# Side-chain swaps in a nanobody against chorismate–pyruvate lyase

The starting design is a nanobody modelled against chorismate–pyruvate lyase from Pseudomonadota. Its CDR2 rests on a target helix, CDR1 and CDR3 reach the strands, and framework residues meet an adjoining loop.

Target: MATTTPAAVLPEFDPAADVFVAQARRPAGLETVDVAGLGPYLRSLLVIDGTVTRFIEAYWLEPVDVRRIAQEETRLPQAEPWLELEAGEPVIRRRVLLVGARSGRLFAWADTLIAAARLAPGVRRGLERDGGGLGRILIDTAAETRREGLWFGRDPALARPAEVAALCRGPLLARSYRVVCDGRPLMQITERFPI

Starting nanobody: QLQLVESGGGLVQAGGSMRLSCAASGSIFGSDMGWHRQAPGKQRELVAAISGGVTYYDDSVKGRFTISRDNTKNTVYLQMNSLKVEDTAVYYCARIVWDSSGYQSYWGQGTQVTVSS

This is the structural model for those sequences.
Amino acid sequence: MATTTPAAVLPEFDPAADVFVAQARRPAGLETVDVAGLGPYLRSLLVIDGTVTRFIEAYWLEPVDVRRIAQEETRLPQAEPWLELEAGEPVIRRRVLLVGARSGRLFAWADTLIAAARLAPGVRRGLERDGGGLGRILIDTAAETRREGLWFGRDPALARPAEVAALCRGPLLARSYRVVCDGRPLMQITERFPI
Amino acid sequence: QLQLVESGGGLVQAGGSMRLSCAASGSIFGSDMGWHRQAPGKQRELVAAISGGVTYYDDSVKGRFTISRDNTKNTVYLQMNSLKVEDTAVYYCARIVWDSSGYQSYWGQGTQVTVSS
């Protein structure tokens, strides 16, 4: 005889727990995410400590093109504590889209702030090439890096760049992390995935 | 402190033209800018966007509307031609800025466009 049991009384498992160390400092425009309510694809992307490009390619069985939308070197107008940088220090601001090579589908929109003075020459050369993703660049230069999750949230992105709007009109799952190289933060990446 | 002020709205007959302006209190060079609209009882929707030299238009306005900007006047424009009654809405200017907390959006107060048949 089969019996039915009421919903489990155990605490709901949260795979994002201990992944993001600064969730209390999440930008005010990002909304709370019910992690258990995410589909398995987005839930996995949220917590990956590996190259998201390869995961996306494996999941959808489609090559991903990295489209560099913008990359500029400038000076910080104010301090960036997560990068341990002061006003006036050089940074590179980089925007890329990860787009399905066959489908044209937007898989990710990534904005990166890079501590330009800390770049190894090989990483800098990789950033100057078209078509390169940051993960590929770091692998190709054999850089030893560690990723540290900062925050995540749902971004309604009512205002969005024209290149993003052409590919995606709905909300996005945002996550931000920093890459630490040789004990110093090198870059902060905010990745946005269509929901 | 960055402020956006829309102007140029009003009443226009169907088939007519109108130009909206969005004046920014600071430099818009290198910024992502856009126009949105909200009809009564509907959700705010993206109409047009401009990022660098790249433009985007919603299918409902493509071929009729043109977004442009003048960096020397820190102003973004929306030229609206062949207006239809369904274009009636409050039109909002938006700017996206890369700052120390990442990616922030700023909105104007809106300007009413009413298209009469």

Numbering runs sequentially along each chain, without an antibody scheme. Binder D32 and D58 form salt bridges with target R95 and R169, respectively. Binder Y56 covers the helix, while its W98 and Y103 lie against the strands. All structures and binding outcomes here are computed predictions, not measurements.

## S51W and W98H

Tell me if S51W with W98H compromises binding.

Result: Yes, predicted binding is severely compromised, and no reliable pose emerges. Binder S51 originally hydrogen-bonds to the target's A162 backbone, and W98 rests against target R93 and D111. Crowding at the first position or lost ring surface at the second could be responsible.

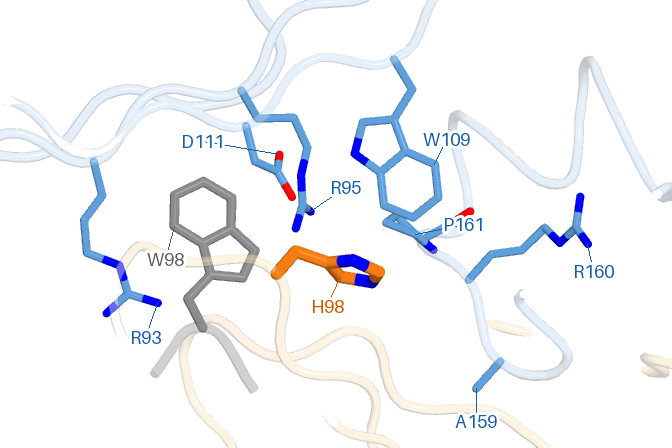
W98H overlaid on the earlier pose, with the old side chain gray, the new one orange and target residues, including R93 and D111, blue. Dashes in these pictures mark polar contacts in a single prediction; some don't hold up in repeat predictions, and the text doesn't count them.

## D32L and S100R

State whether D32L with S100R is favourable or unfavourable for binding.

Result: Strongly unfavourable in the model, which cannot place the variant confidently. Leucine cannot keep the salt bridge to target R95. Arginine adds bulk and charge where binder S100's backbone bonds to target E80.

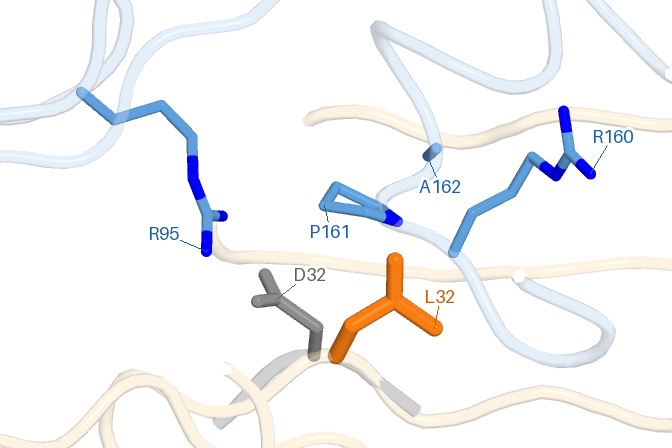
D32L overlaid on the earlier pose, beside target R95 and P161.

## S51R and Y56F

Do S51R and Y56F make this a better binder?

Result: No, it is predicted to be much worse, with an uncertain pose. Arginine may crowd target A162, and phenylalanine lacks the hydroxyl that presumably bonds to target R169.

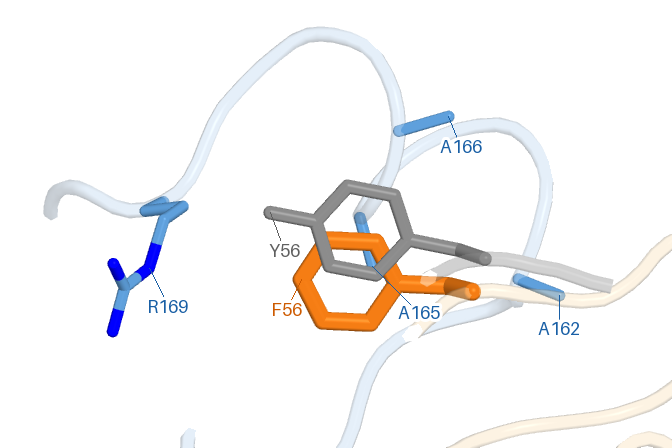
Y56F with target A162, A165, A166 and R169.

## G30S and M33S

Would the G30S, M33S variant outcompete the running best for the target?

Result: Yes, the prediction suggests it would. Neither CDR1 position touches the target consistently before or after, so contacts do not explain the gain, though a change in loop shape might. Both swaps enter the running best.

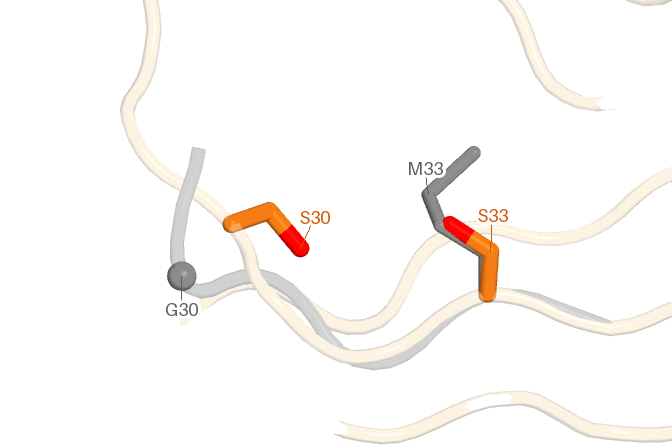
G30S and M33S, with the old binder overlaid on the new pose and no target residue near enough to draw.

## Y56K and A94M

Tell me if Y56K with A94M compromises binding.

Result: Yes, modelled binding falls sharply, leaving no dependable pose. Lysine would put positive charge near target R169, and methionine may not fit at the base of CDR3, where alanine grazes target A159.

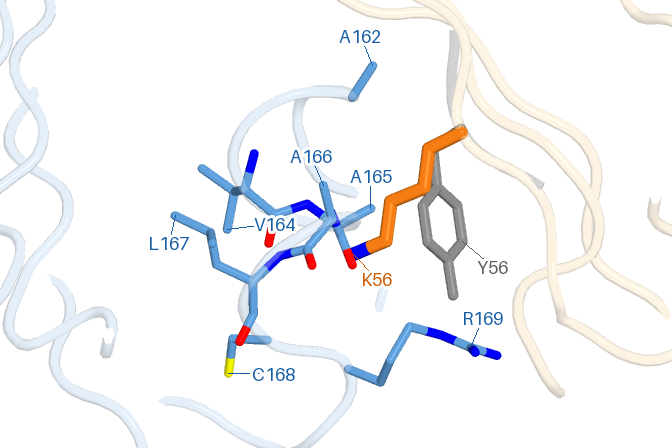
Y56K overlaid on the earlier pose, near target A165, A166 and R169.

## V54I, D99T and Y103F

State whether combining V54I, D99T and Y103F is favourable or unfavourable.

Result: It is predicted to be very unfavourable. Binder I54 still meets target E163, and binder T99 stays peripheral. The ring at binder position 103 keeps target R192 but trades W109 for D111. These modest shifts do not clearly explain so large a drop.

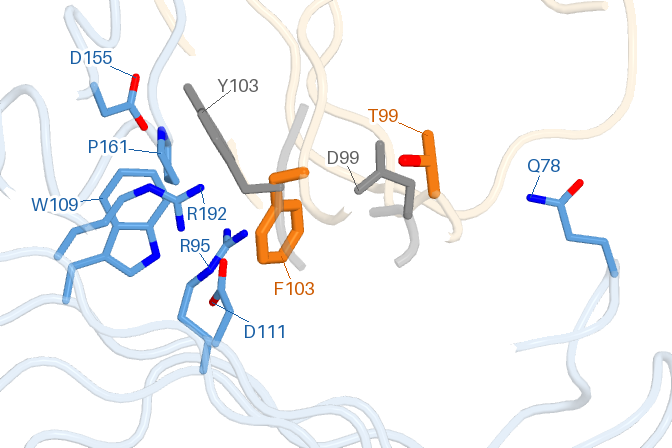
Y103F and D99T with target Q78, W109, D111 and R192.

## Y56V and W98V

Do Y56V and W98V make this a better binder?

Result: No, a worse one, by prediction. Binder V56 keeps the helix alanines but loses the bond to target R169. Binder V98 only brushes target R93, whereas tryptophan also covers D111, T112 and L113. A new hydrogen bond from binder S51 to target E163 apparently cannot compensate.

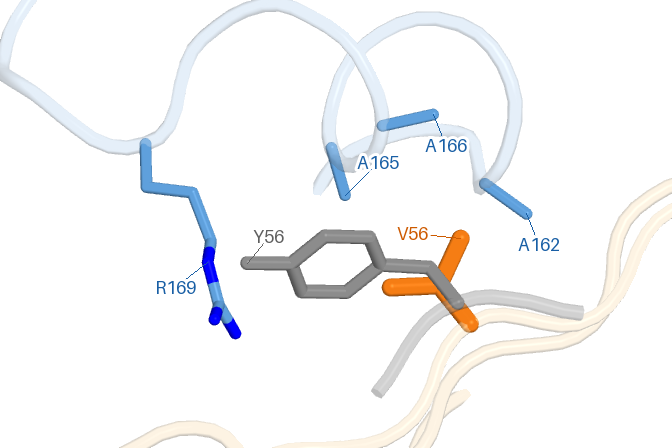
Y56V beside target A162, A165, A166 and R169.

## S51V, V54K and Y103L

Would the S51V, V54K, Y103L variant outcompete the running best?

Result: No, it is expected to lose badly, and its placement is unresolved. Lysine could in principle pair with target E163, but valine has no hydroxyl for target A162's backbone, and leucine offers no flat ring to target W109 and R192.

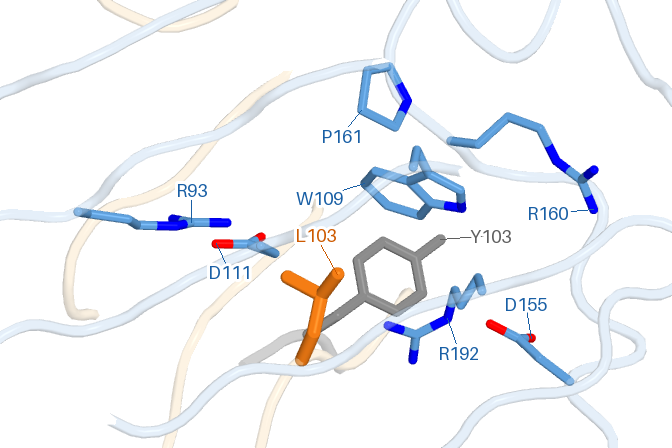
Y103L among target W109, D111 and R192.

## S51V and W98I

Tell me if S51V with W98I compromises binding.

Result: Yes, computed binding suffers greatly, with no trustworthy pose. The swaps remove both the hydroxyl beside target A162 and the broad ring over the strands, and either loss could matter.

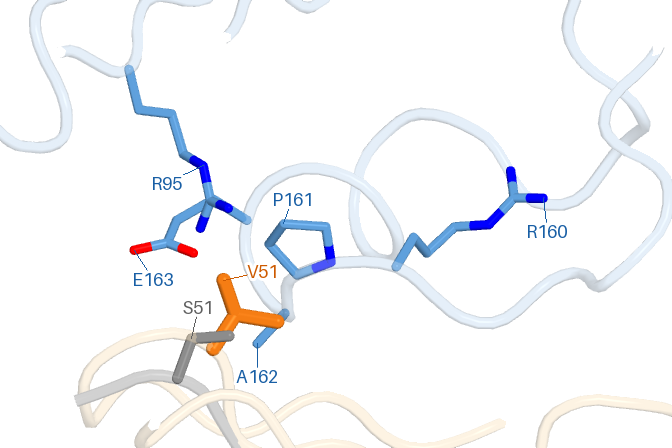
S51V overlaid on the earlier pose, near target P161, A162 and E163.

## V54R and S101A

State whether V54R with S101A is favourable or unfavourable.

Result: Markedly unfavourable in the prediction, although arginine gains a salt bridge to target E163. Binder position 101 loosens against target P27, and binder W98 loses target T112. An added charge pair does not guarantee a better interface.

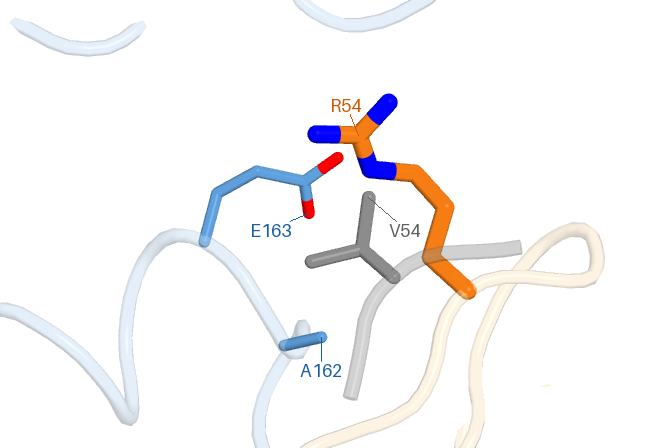
V54R beside target A162 and E163.

## Y56V, S100A and Y103W

Do Y56V, S100A and Y103W make this a better binder?

Result: No, the model makes it a worse one. Binder positions 56 and 100 lose their hydrogen bonds to target R169 and Q188, respectively. The larger ring at binder position 103 shifts from target W109 and R192 to R93 and D111. It may displace binder W98, which leaves target D111 and T112 and picks up E80.

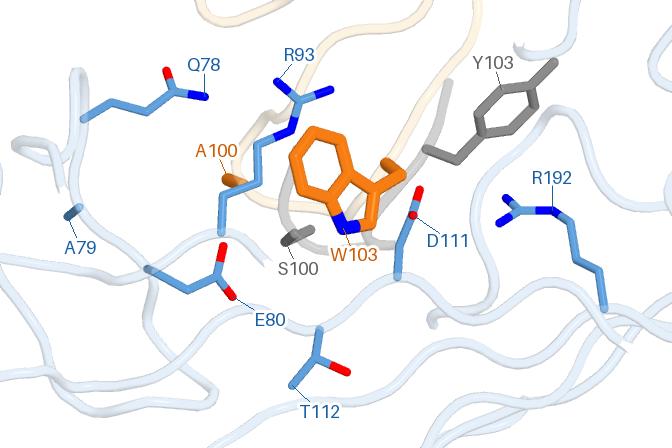
Y103W and S100A with target E80, R93, D111 and R192.

## G53D, V54T and V97I

Would the G53D, V54T, V97I variant outcompete the running best?

Result: Yes, plausibly, as predicted binding improves. Threonine keeps valine's branched shape and its contact with target E163, adds a hydrogen bond to that residue, and also meets target A162. Binder positions 53 and 97 make no lasting contact before or after. V54T is thus a likely contributor, though it is not tested alone. All three swaps join the running best.

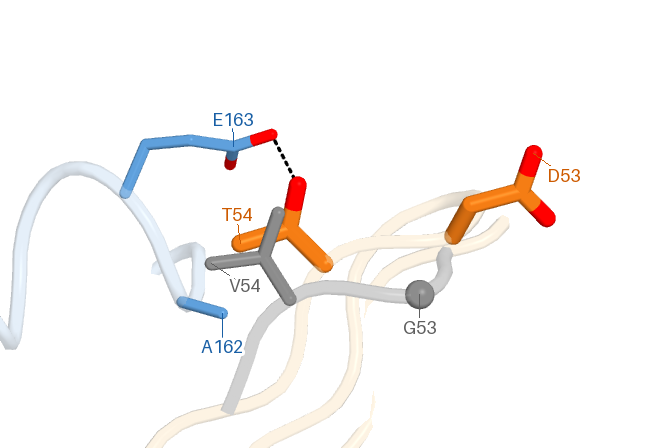
V54T and G53D with target A162 and E163.

## F29Y, T54S and I96D

Tell me if F29Y, T54S and I96D compromise binding.

Result: Yes, predicted binding weakens. In the running best, binder F29 nestles among target T74, L76, P77, V91, R93 and L113, with a backbone bond to R93; tyrosine retains only L76 and P77. Serine keeps the bond to target E163 but loses threonine's packing. Aspartate gives up most of isoleucine's contact with the target's A159–P161 loop.

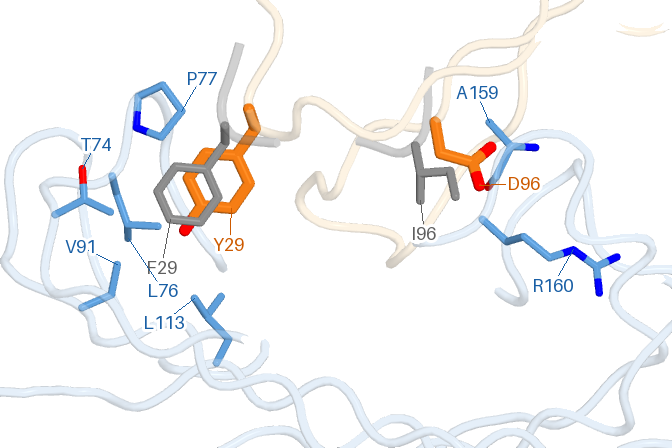
F29Y and I96D with target L76, P77, V91, A159 and R160.

## A49P and W98K

State whether A49P with W98K is favourable or unfavourable.

Result: Highly unfavourable, as modelled. Lysine gains a salt bridge to target E80 and a hydrogen bond to target Q188, but abandons R93 and D111. Proline still touches target A162, yet may strain the binder's backbone.

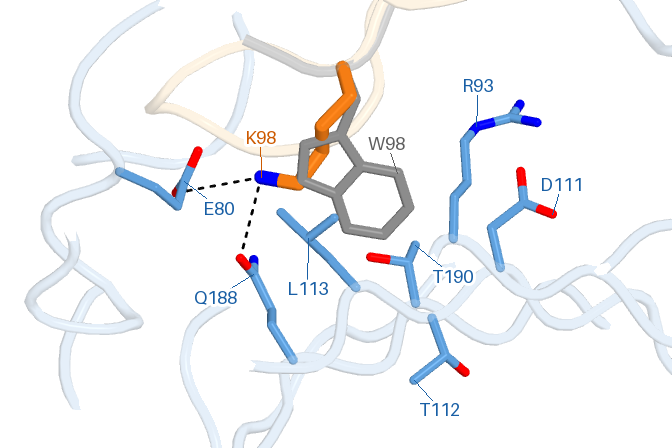
W98K among target E80, R93, D111, L113 and Q188.

## D32M, T54N and D99Q

Do D32M, T54N and D99Q make this a better binder?

Result: No, a far worse one is predicted, without a settled pose. Methionine cannot form the salt bridge to target R95, and asparagine reshapes the group facing target E163. Binder D99 only skims the target, so its swap may matter less.

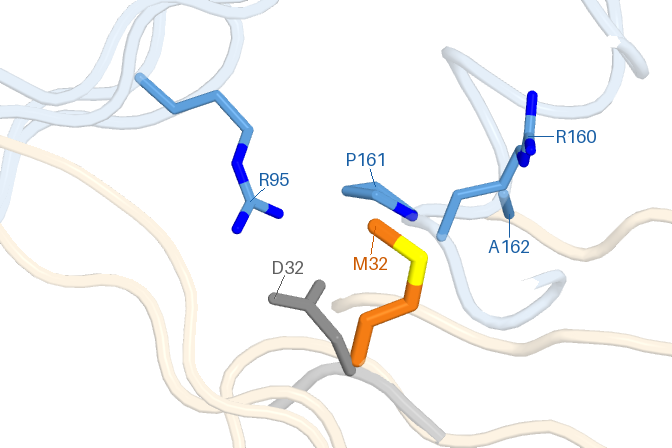
D32M overlaid on the earlier pose, beside target R95 and P161.

## D32L and Y103F

Would the D32L, Y103F variant outcompete the running best?

Result: No, it is expected to lose heavily, and no convincing pose is found. In the running best, binder Y103 hydrogen-bonds to target R95 and D111. Removing its hydroxyl along with binder D32's charge probably leaves target R95 short of polar partners.

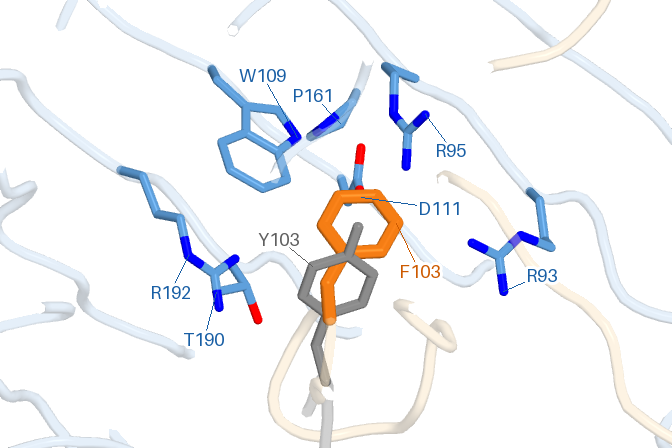
Y103F overlaid on the earlier pose, near target R95, W109 and D111.

## What this target wants

The best design overall carries G30S, M33S, G53D, V54T and V97I. It is predicted to bind far better than the start, with moderate confidence in its interface.

Final nanobody: QLQLVESGGGLVQAGGSMRLSCAASGSIFSSDSGWHRQAPGKQRELVAAISGDTTYYDDSVKGRFTISRDNTKNTVYLQMNSLKVEDTAVYYCARIIWDSSGYQSYWGQGTQVTVSS

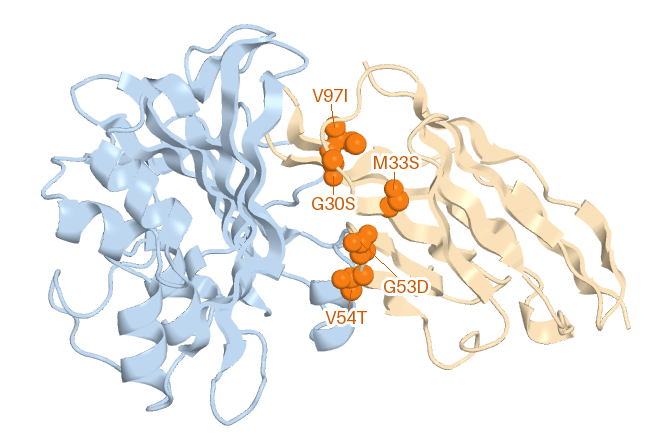
The final complex, with the target pale blue, the binder pale orange and side chains changed from the start as orange spheres.

The predictions favour acidic binder residues opposite the target's arginines: D32 against R95 and, though never varied, D58 against R169. Along the target helix, they favour small hydroxyl-bearing side chains, binder S51 and T54, alongside the ring of Y56. Across the strands, they favour the binder aromatics F29, W98 and Y103, with hydrophobic I96 against the neighbouring loop. The serines at binder positions 30 and 33 help as a pair despite lacking steady contacts.

The predictions disfavour variants that neutralise binder D32, enlarge S51, replace those aromatics or trade broad packing for a new salt bridge. Because every variant combines swaps, these preferences for single positions remain inferences.